# Designing a nanobody against ribonuclease P protein component

The target, ribonuclease P protein component: MLPAAHRMRRSDQFGQTVRTGVRTGKSTMVVHMTLNPESHDVPLVGFVVSKAVGNAVTRNLVKRRLRALSRAQLPTFPTGSHVVVRALPQAARSDFGQLELDFAACLRRNQRLLHQ

The starting nanobody, numbered sequentially along its chain: EVQLVESGGGVVQPGRSLRLSCAASGFGVYWQTMHWVRQAPGKGLEWIGNIGVKGKINYNPSLKSLVTISRDDSTNTLYLQMNSLRAEDTAIYYCARGGGYSPSSGRYKLLFHSWGKGTLVTVSS

Computed backbone of the complex, before any changes:
Amino acid sequence: MLPAAHRMRRSDQFGQTVRTGVRTGKSTMVVHMTLNPESHDVPLVGFVVSKAVGNAVTRNLVKRRLRALSRAQLPTFPTGSHVVVRALPQAARSDFGQLELDFAACLRRNQRLLHQ
Amino acid sequence: EVQLVESGGGVVQPGRSLRLSCAASGFGVYWQTMHWVRQAPGKGLEWIGNIGVKGKINYNPSLKSLVTISRDDSTNTLYLQMNSLRAEDTAIYYCARGGGYSPSSGRYKLLFHSWGKGTLVTVSS
């Protein structure tokens, strides 16, 4: 689904992205993003789906949907970017179309914030 | 849908100049590291250079004096200016989109996500 080369794995990468990145929130998620314009690295994407979202089955479903959305939008992620997608509890009660709208809106706003 | 379309190739005389274009769609060239590469007949791929986010340009040192890479963000187009063309510059020229570094390898390398079909440049008398 999301290629392994694009998966954020290290906890320090998650932390740096959340603490220092631009962020946009919608009803179903919050998306954090950093950009190193000197980097030519592939974009990295990480997901945060806590127990507040639901039980293990629910969390796995939400995470799978967010990975699919990230793969679909991957061509738009800036080179050298780190992206963390944090699910909110509403994500478990929303259909895929609502997740898609929220994700696209978060990405568009974060890119505007990074363009300065 | 991501597309890269090269144009501007053709037959040119030695010593002349030529500008190639790469029209991109499905993503913004501003947000991506973009590359020019070429393949001469019977040879492997040769990296010409790239342009990164915020416009930093890197060239293959052996070609640096002969080429200029530029980008027009408003038309979402990448350019390659080539000067003082020689017969050995005959090749198919491609633009490519990629990130450049793979965390799994821990080393700088080019990862091309998308390629154009190429445009043929023939330098001949």

All structures and binding effects here are computed predictions, not experimental measurements.

## N50K, K54Y and Y101F

The binder's Lys54 rests against target Pro37, while its Asn50 and Tyr101 graze target His40. What happens with N50K, K54Y and Y101F?

Predicted affinity decreases sharply, and no reliable binding pose emerges. Tyrosine may fit poorly beside Pro37, but any of the three changes could be responsible.

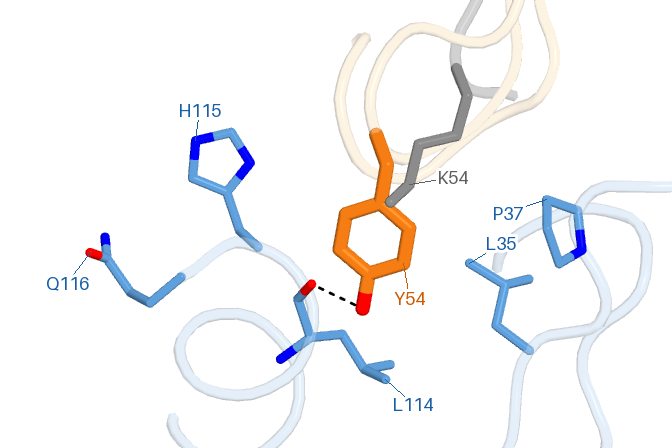
K54Y near target Pro37, Leu114 and His115, with the old side chain gray, the new one orange and target residues blue. The close-ups each come from a single predicted structure, whose polar contacts are dashed; only those that persist from model to model count as bonds in the text.

## G52F, Y101F and H113Q

Binder Gly52 and Tyr101 only brush target His40, and binder His113 lightly touches target His6 and Val42. How do G52F, Y101F and H113Q fare?

They are expected to help, and this variant becomes the baseline. Phe52 lies against target Glu38, Ser39 and His40, Gln113 meets Val42, and Phe101 still only brushes His40. The ring at 52 plausibly fills space that glycine leaves empty, though its effect is not isolated here.

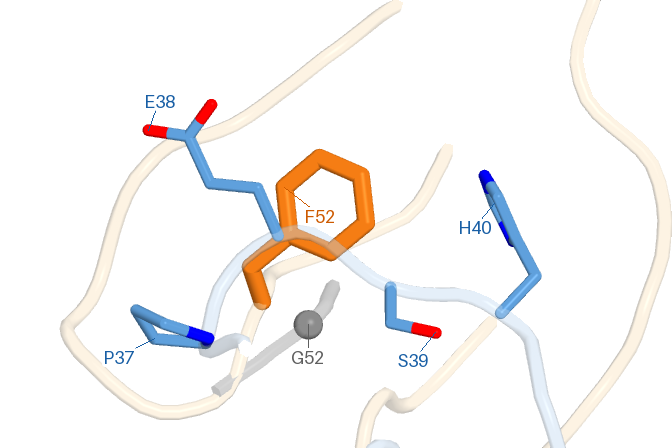
G52F beside target Pro37 through His40.

## F52L, K56Y and Q113F

Binder Phe52 covers the target's Glu38–His40 loop, Lys56 forms a salt bridge with Glu38, and Gln113 contacts target Val42. What do F52L, K56Y and Q113F do?

Predicted affinity falls steeply, leaving no dependable pose. Giving up both the ring at 52 and the charge at 56 may loosen the hold on that loop.

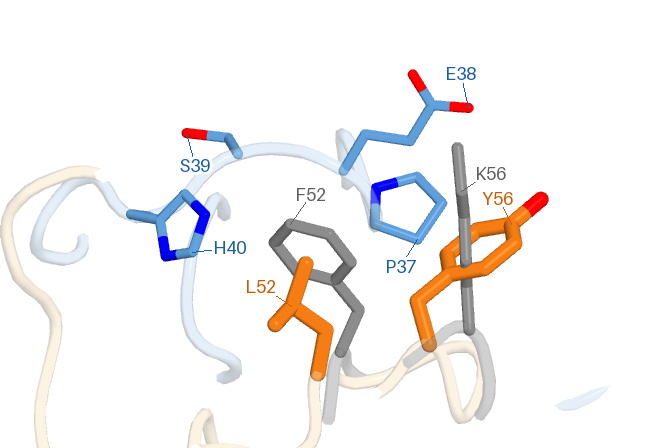
F52L and K56Y by target Pro37 through His40.

## T33D, K109N and L110M

Binder Thr33 hydrogen-bonds to target Ser39 and Thr79, while Lys109 and Leu110 in CDR3 have no steady partner. What follows from T33D, K109N and L110M?

The set is expected to hurt. Asp33 keeps Thr79 and trades the Ser39 bond for one to target His40, but binder Val53 loses target Pro37, and Phe52 loses Glu38. A negative charge near the acidic Glu38 might unsettle this region.

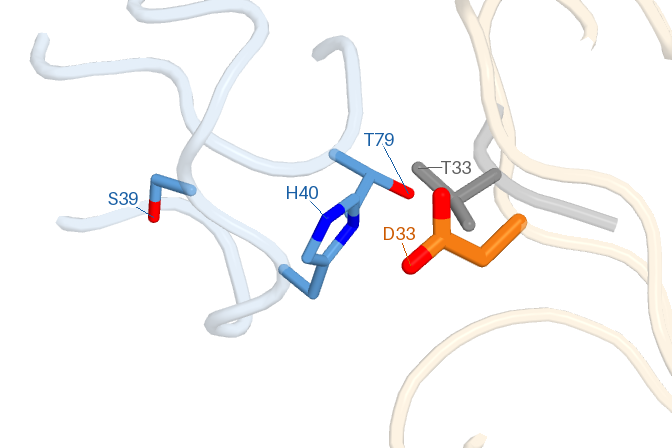
T33D among target Ser39, His40 and Thr79.

## F52G, F101Y and Q113D

Binder Phe52 lies along target Glu38–His40, Phe101 grazes His40, and Gln113 meets target Val42. What if F52G and F101Y restore the original residues while Q113D adds an acid?

Predicted affinity decreases greatly, with no trustworthy pose. Glycine cannot replace the ring's contacts, and aspartate probably suits the nonpolar Val42 poorly.

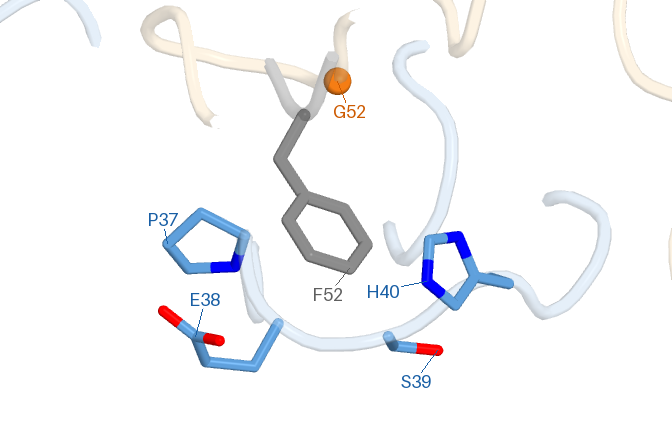
F52G next to target Pro37 through His40.

## W31F, T33S and Q113V

Binder Trp31 nestles among target Pro78, Gln111, Leu114 and His115, while Thr33 touches target Thr79 and Gln113 touches Val42. How does the binder respond to W31F, T33S and Q113V?

These changes are expected to hurt badly, and the binder cannot be placed with confidence. All three side chains shrink, so lost packing is a likely cause.

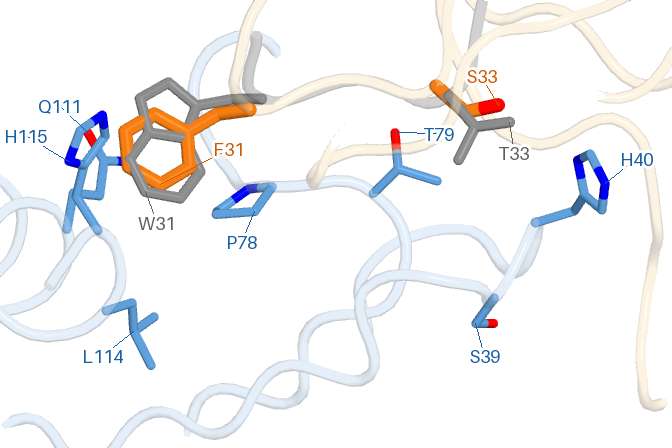
W31F and T33S with target Pro78, Thr79, Leu114 and His115.

## T33N, N58Y and Y108K

Binder Thr33 bonds to target Thr79 and the backbone of Ser39, whereas binder Asn58 and Tyr108 make no lasting contact. What comes of T33N, N58Y and Y108K?

Predicted affinity increases, and all three enter the baseline. Asn33 keeps Thr79 and hydrogen-bonds to target His40, Tyr58 skims target Glu38, and Lys108 stays free. The gain comes despite losing Lys56's salt bridge and Gln113's packing. Asparagine may offer aspartate's His40 bond without its charge, although the accompanying changes blur that comparison.

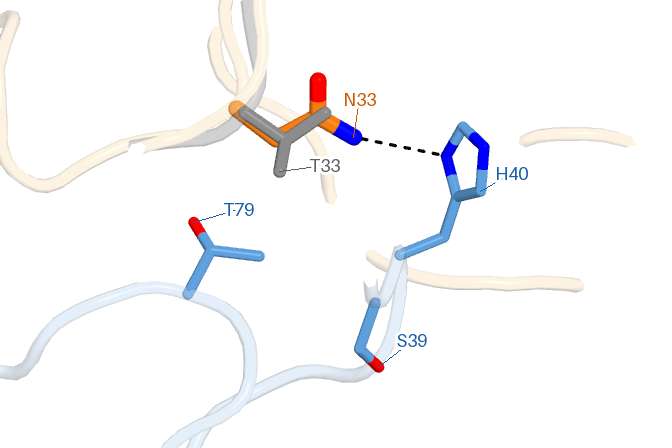
T33N with target Ser39, His40 and Thr79.

## F52L

Binder Phe52 spans target Glu38, Ser39 and His40. What does F52L do alone?

It is expected to hurt. Leu52 reaches only Glu38, and binder Val53 loses its backbone bond to target Pro37. Leucine is hydrophobic too, so the ring's broad, flat shape seems to matter.

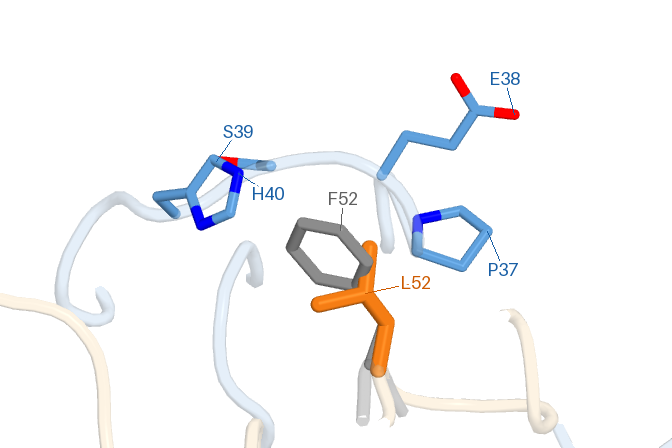
F52L against target Pro37 through His40.

## F27S, Y30I and F101Y

The binder's Phe27, Tyr30 and Phe101 now lean on target Pro75, His115 and His40, respectively. Where do F27S, Y30I and F101Y lead?

Predicted affinity drops far below the baseline, and no convincing pose remains. Removing two aromatic contacts from CDR1 could explain this, though the added hydroxyl at 101 may contribute.

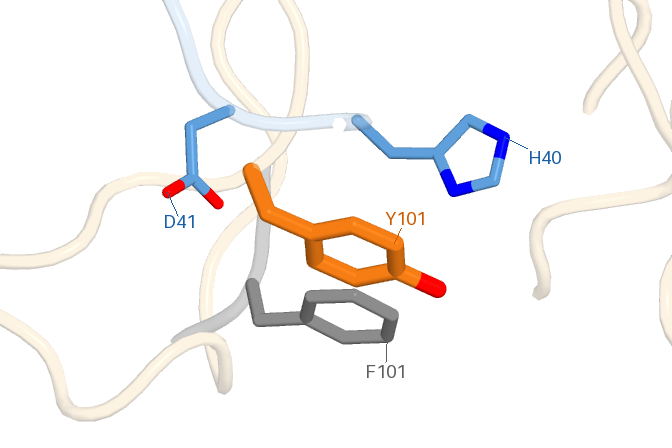
F101Y near target His40 and Asp41.

## G99P

Binder Gly99 makes only glancing contact with target His40 and Val42. How much does G99P matter?

This single change is expected to hurt severely, and it yields no reliable pose. Proline restricts the backbone and removes its amide hydrogen, which may disrupt the bond between neighboring Gly100 and the backbone of target His40.

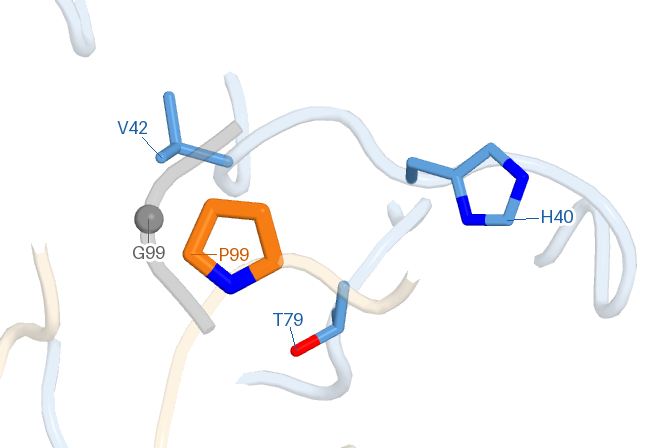
G99P with target His40, Val42 and Thr79.

## Y30R, K54H and G99V

Binder Tyr30 contacts target His115, Lys54 touches target Pro37 and bonds to Leu114's backbone, and Gly99 skims His40 and Val42. What about Y30R, K54H and G99V?

There is a large decrease in predicted affinity, and the pose is uncertain. Valine, like proline, may not fit at 99, and histidine may lack lysine's reach.

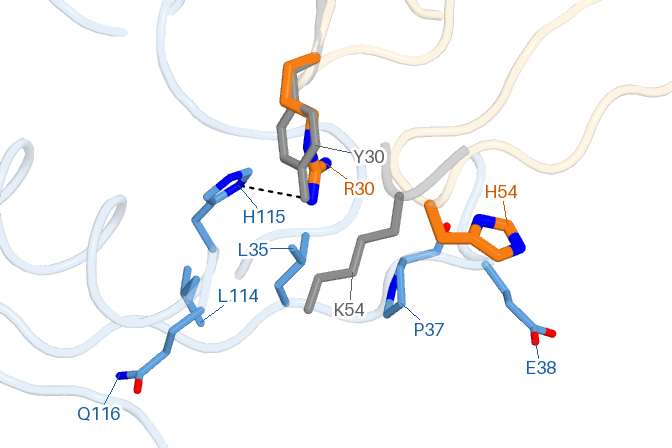
K54H and Y30R around target Pro37, Leu114 and His115.

## F52R, F101Y and L110K

Binder Phe52, Phe101 and Leu110 all press against target His40. What is the effect of F52R, F101Y and L110K?

Predicted affinity decreases. Arg52 retains His40 but not target Glu38 or Ser39, and neither Tyr101 nor Lys110 holds a steady contact. Nonpolar side chains appear to enclose this histidine better.

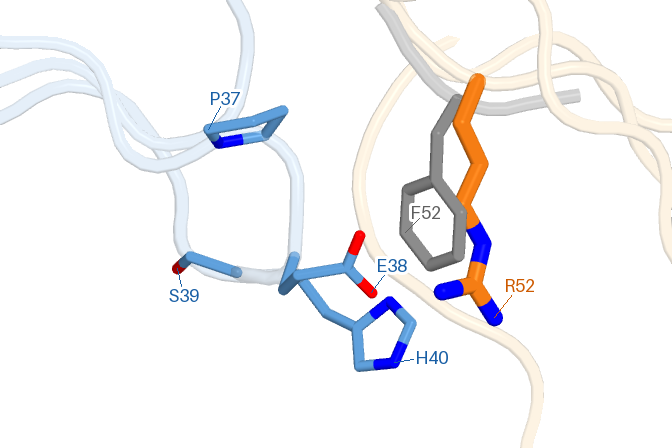
F52R alongside target Pro37 through His40.

## R107Y, L110M and L111K

In the binder's CDR3, Leu110 touches target His40, while Arg107 and Leu111 lack stable partners. Do R107Y, L110M and L111K shift anything?

Predicted affinity is about the same, so the baseline stays. Met110 lets go of His40 and binder Pro103 takes up contact with it, perhaps compensating.

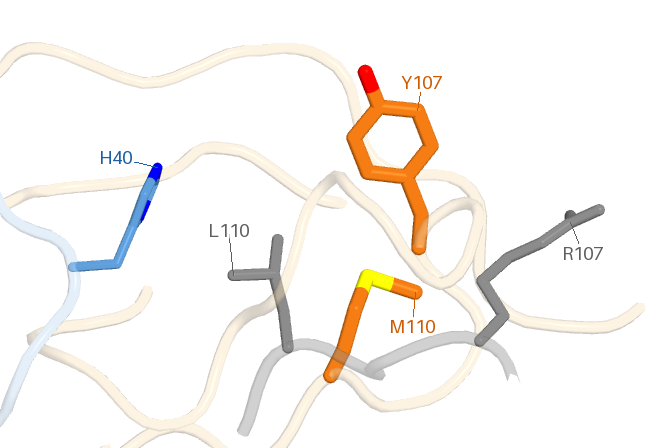
L110M and R107Y near target His40.

## W31N

Binder Trp31 sits against target Pro78, Gln111, Leu114 and His115, with a backbone bond to Thr79. How does W31N compare?

It is expected to hurt greatly. Asn31 keeps Pro78 and the backbone bond, and even adds hydrogen bonds to target Thr76, Gln111 and His115. These apparently cannot replace a large ring packed against the target's helix, perhaps because polar groups already bond well with water.

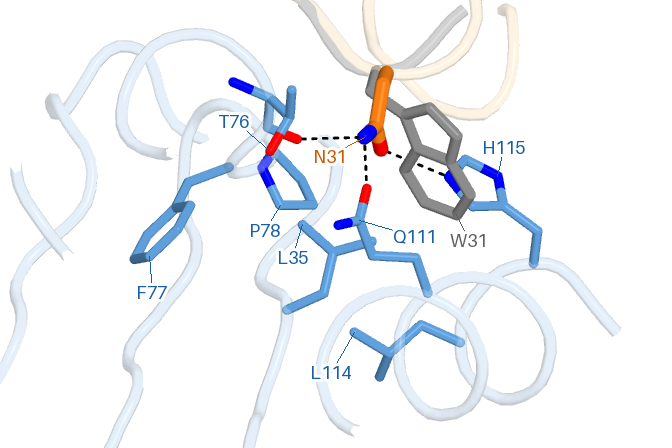
W31N amid target Thr76, Pro78, Gln111, Leu114 and His115.

## R107Y, K109N and L111K

Binder Arg107, Lys109 and Leu111 have no consistent contact with the target. What do R107Y, K109N and L111K bring?

Little difference is expected, and the baseline is kept. Tyr107 just reaches target His40, while the other two remain unengaged, which probably explains their tolerance.

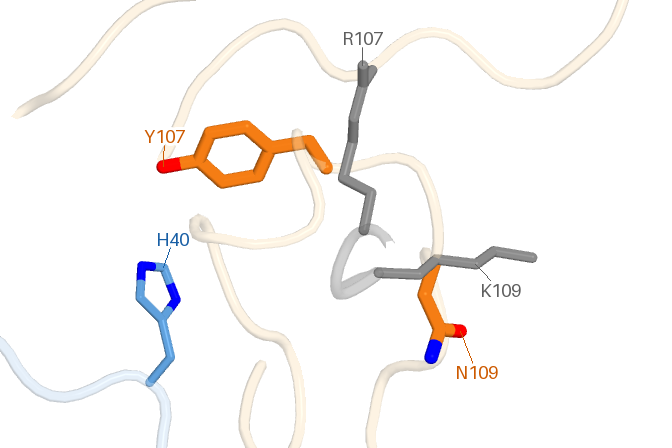
R107Y and K109N near target His40, with the old binder overlaid on the new pose.

## G28E

Gly28, in the binder's CDR1, has no steady target contact either. What happens with G28E?

Predicted affinity increases, and the change is kept. Glu28 also has no steady partner, so the contacts do not explain the gain.

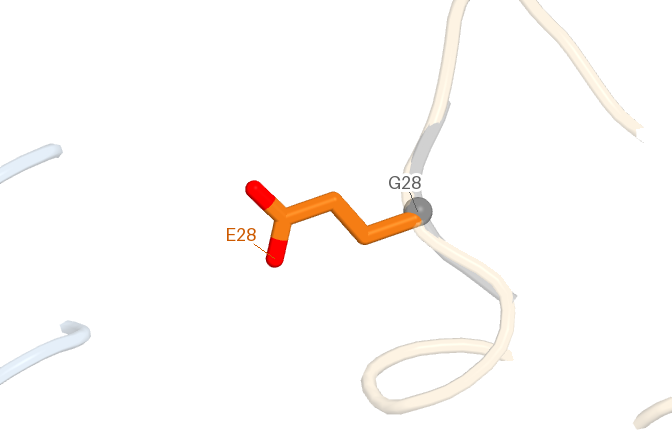
G28E, with no target residue close enough to draw.

## The resulting design

The best design carries G28E, T33N, G52F, N58Y, Y101F, Y108K and H113Q. Its predicted affinity is far above the starting nanobody's, and its interface is modelled with confidence.

Its sequence: EVQLVESGGGVVQPGRSLRLSCAASGFEVYWQNMHWVRQAPGKGLEWIGNIFVKGKIYYNPSLKSLVTISRDDSTNTLYLQMNSLRAEDTAIYYCARGGGFSPSSGRKKLLFQSWGKGTLVTVSS

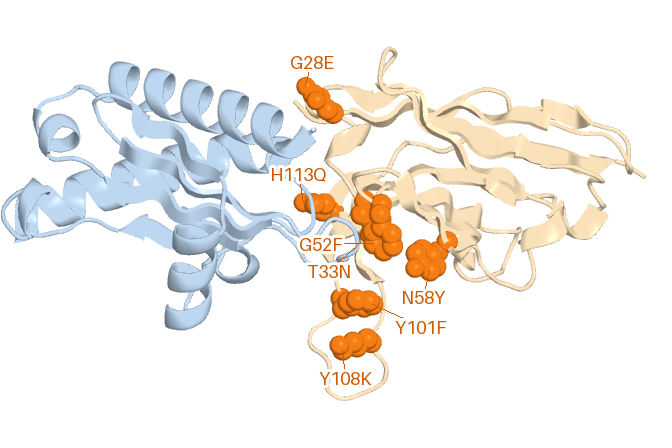
The final complex, with the target pale blue, the binder pale orange and side chains that differ from the start as orange spheres.

## What this target wants

The predictions favor two aromatic anchors on the binder: Trp31 between target Pro78 and the helix bearing Leu114 and His115, and Phe52 along the target's Pro37–His40 loop. Single changes support both.

Around them, the favored design uses neutral hydrogen-bonding side chains, with Gln32 reaching target Pro75, Phe77 and Thr79, and Asn33 reaching His40. It also keeps rings at binder positions 27, 30 and 101 and a long lysine at 54, though these are only changed in groups, and Gln32 is never varied. Glycines at 99 and 100 appear to let CDR3's backbone approach target His40.

The predictions argue against shrinking either anchor, stiffening position 99, or placing charges at 33 and 52, with weaker evidence for that last point. Binder positions 107, 109 and 111 look the most free to vary.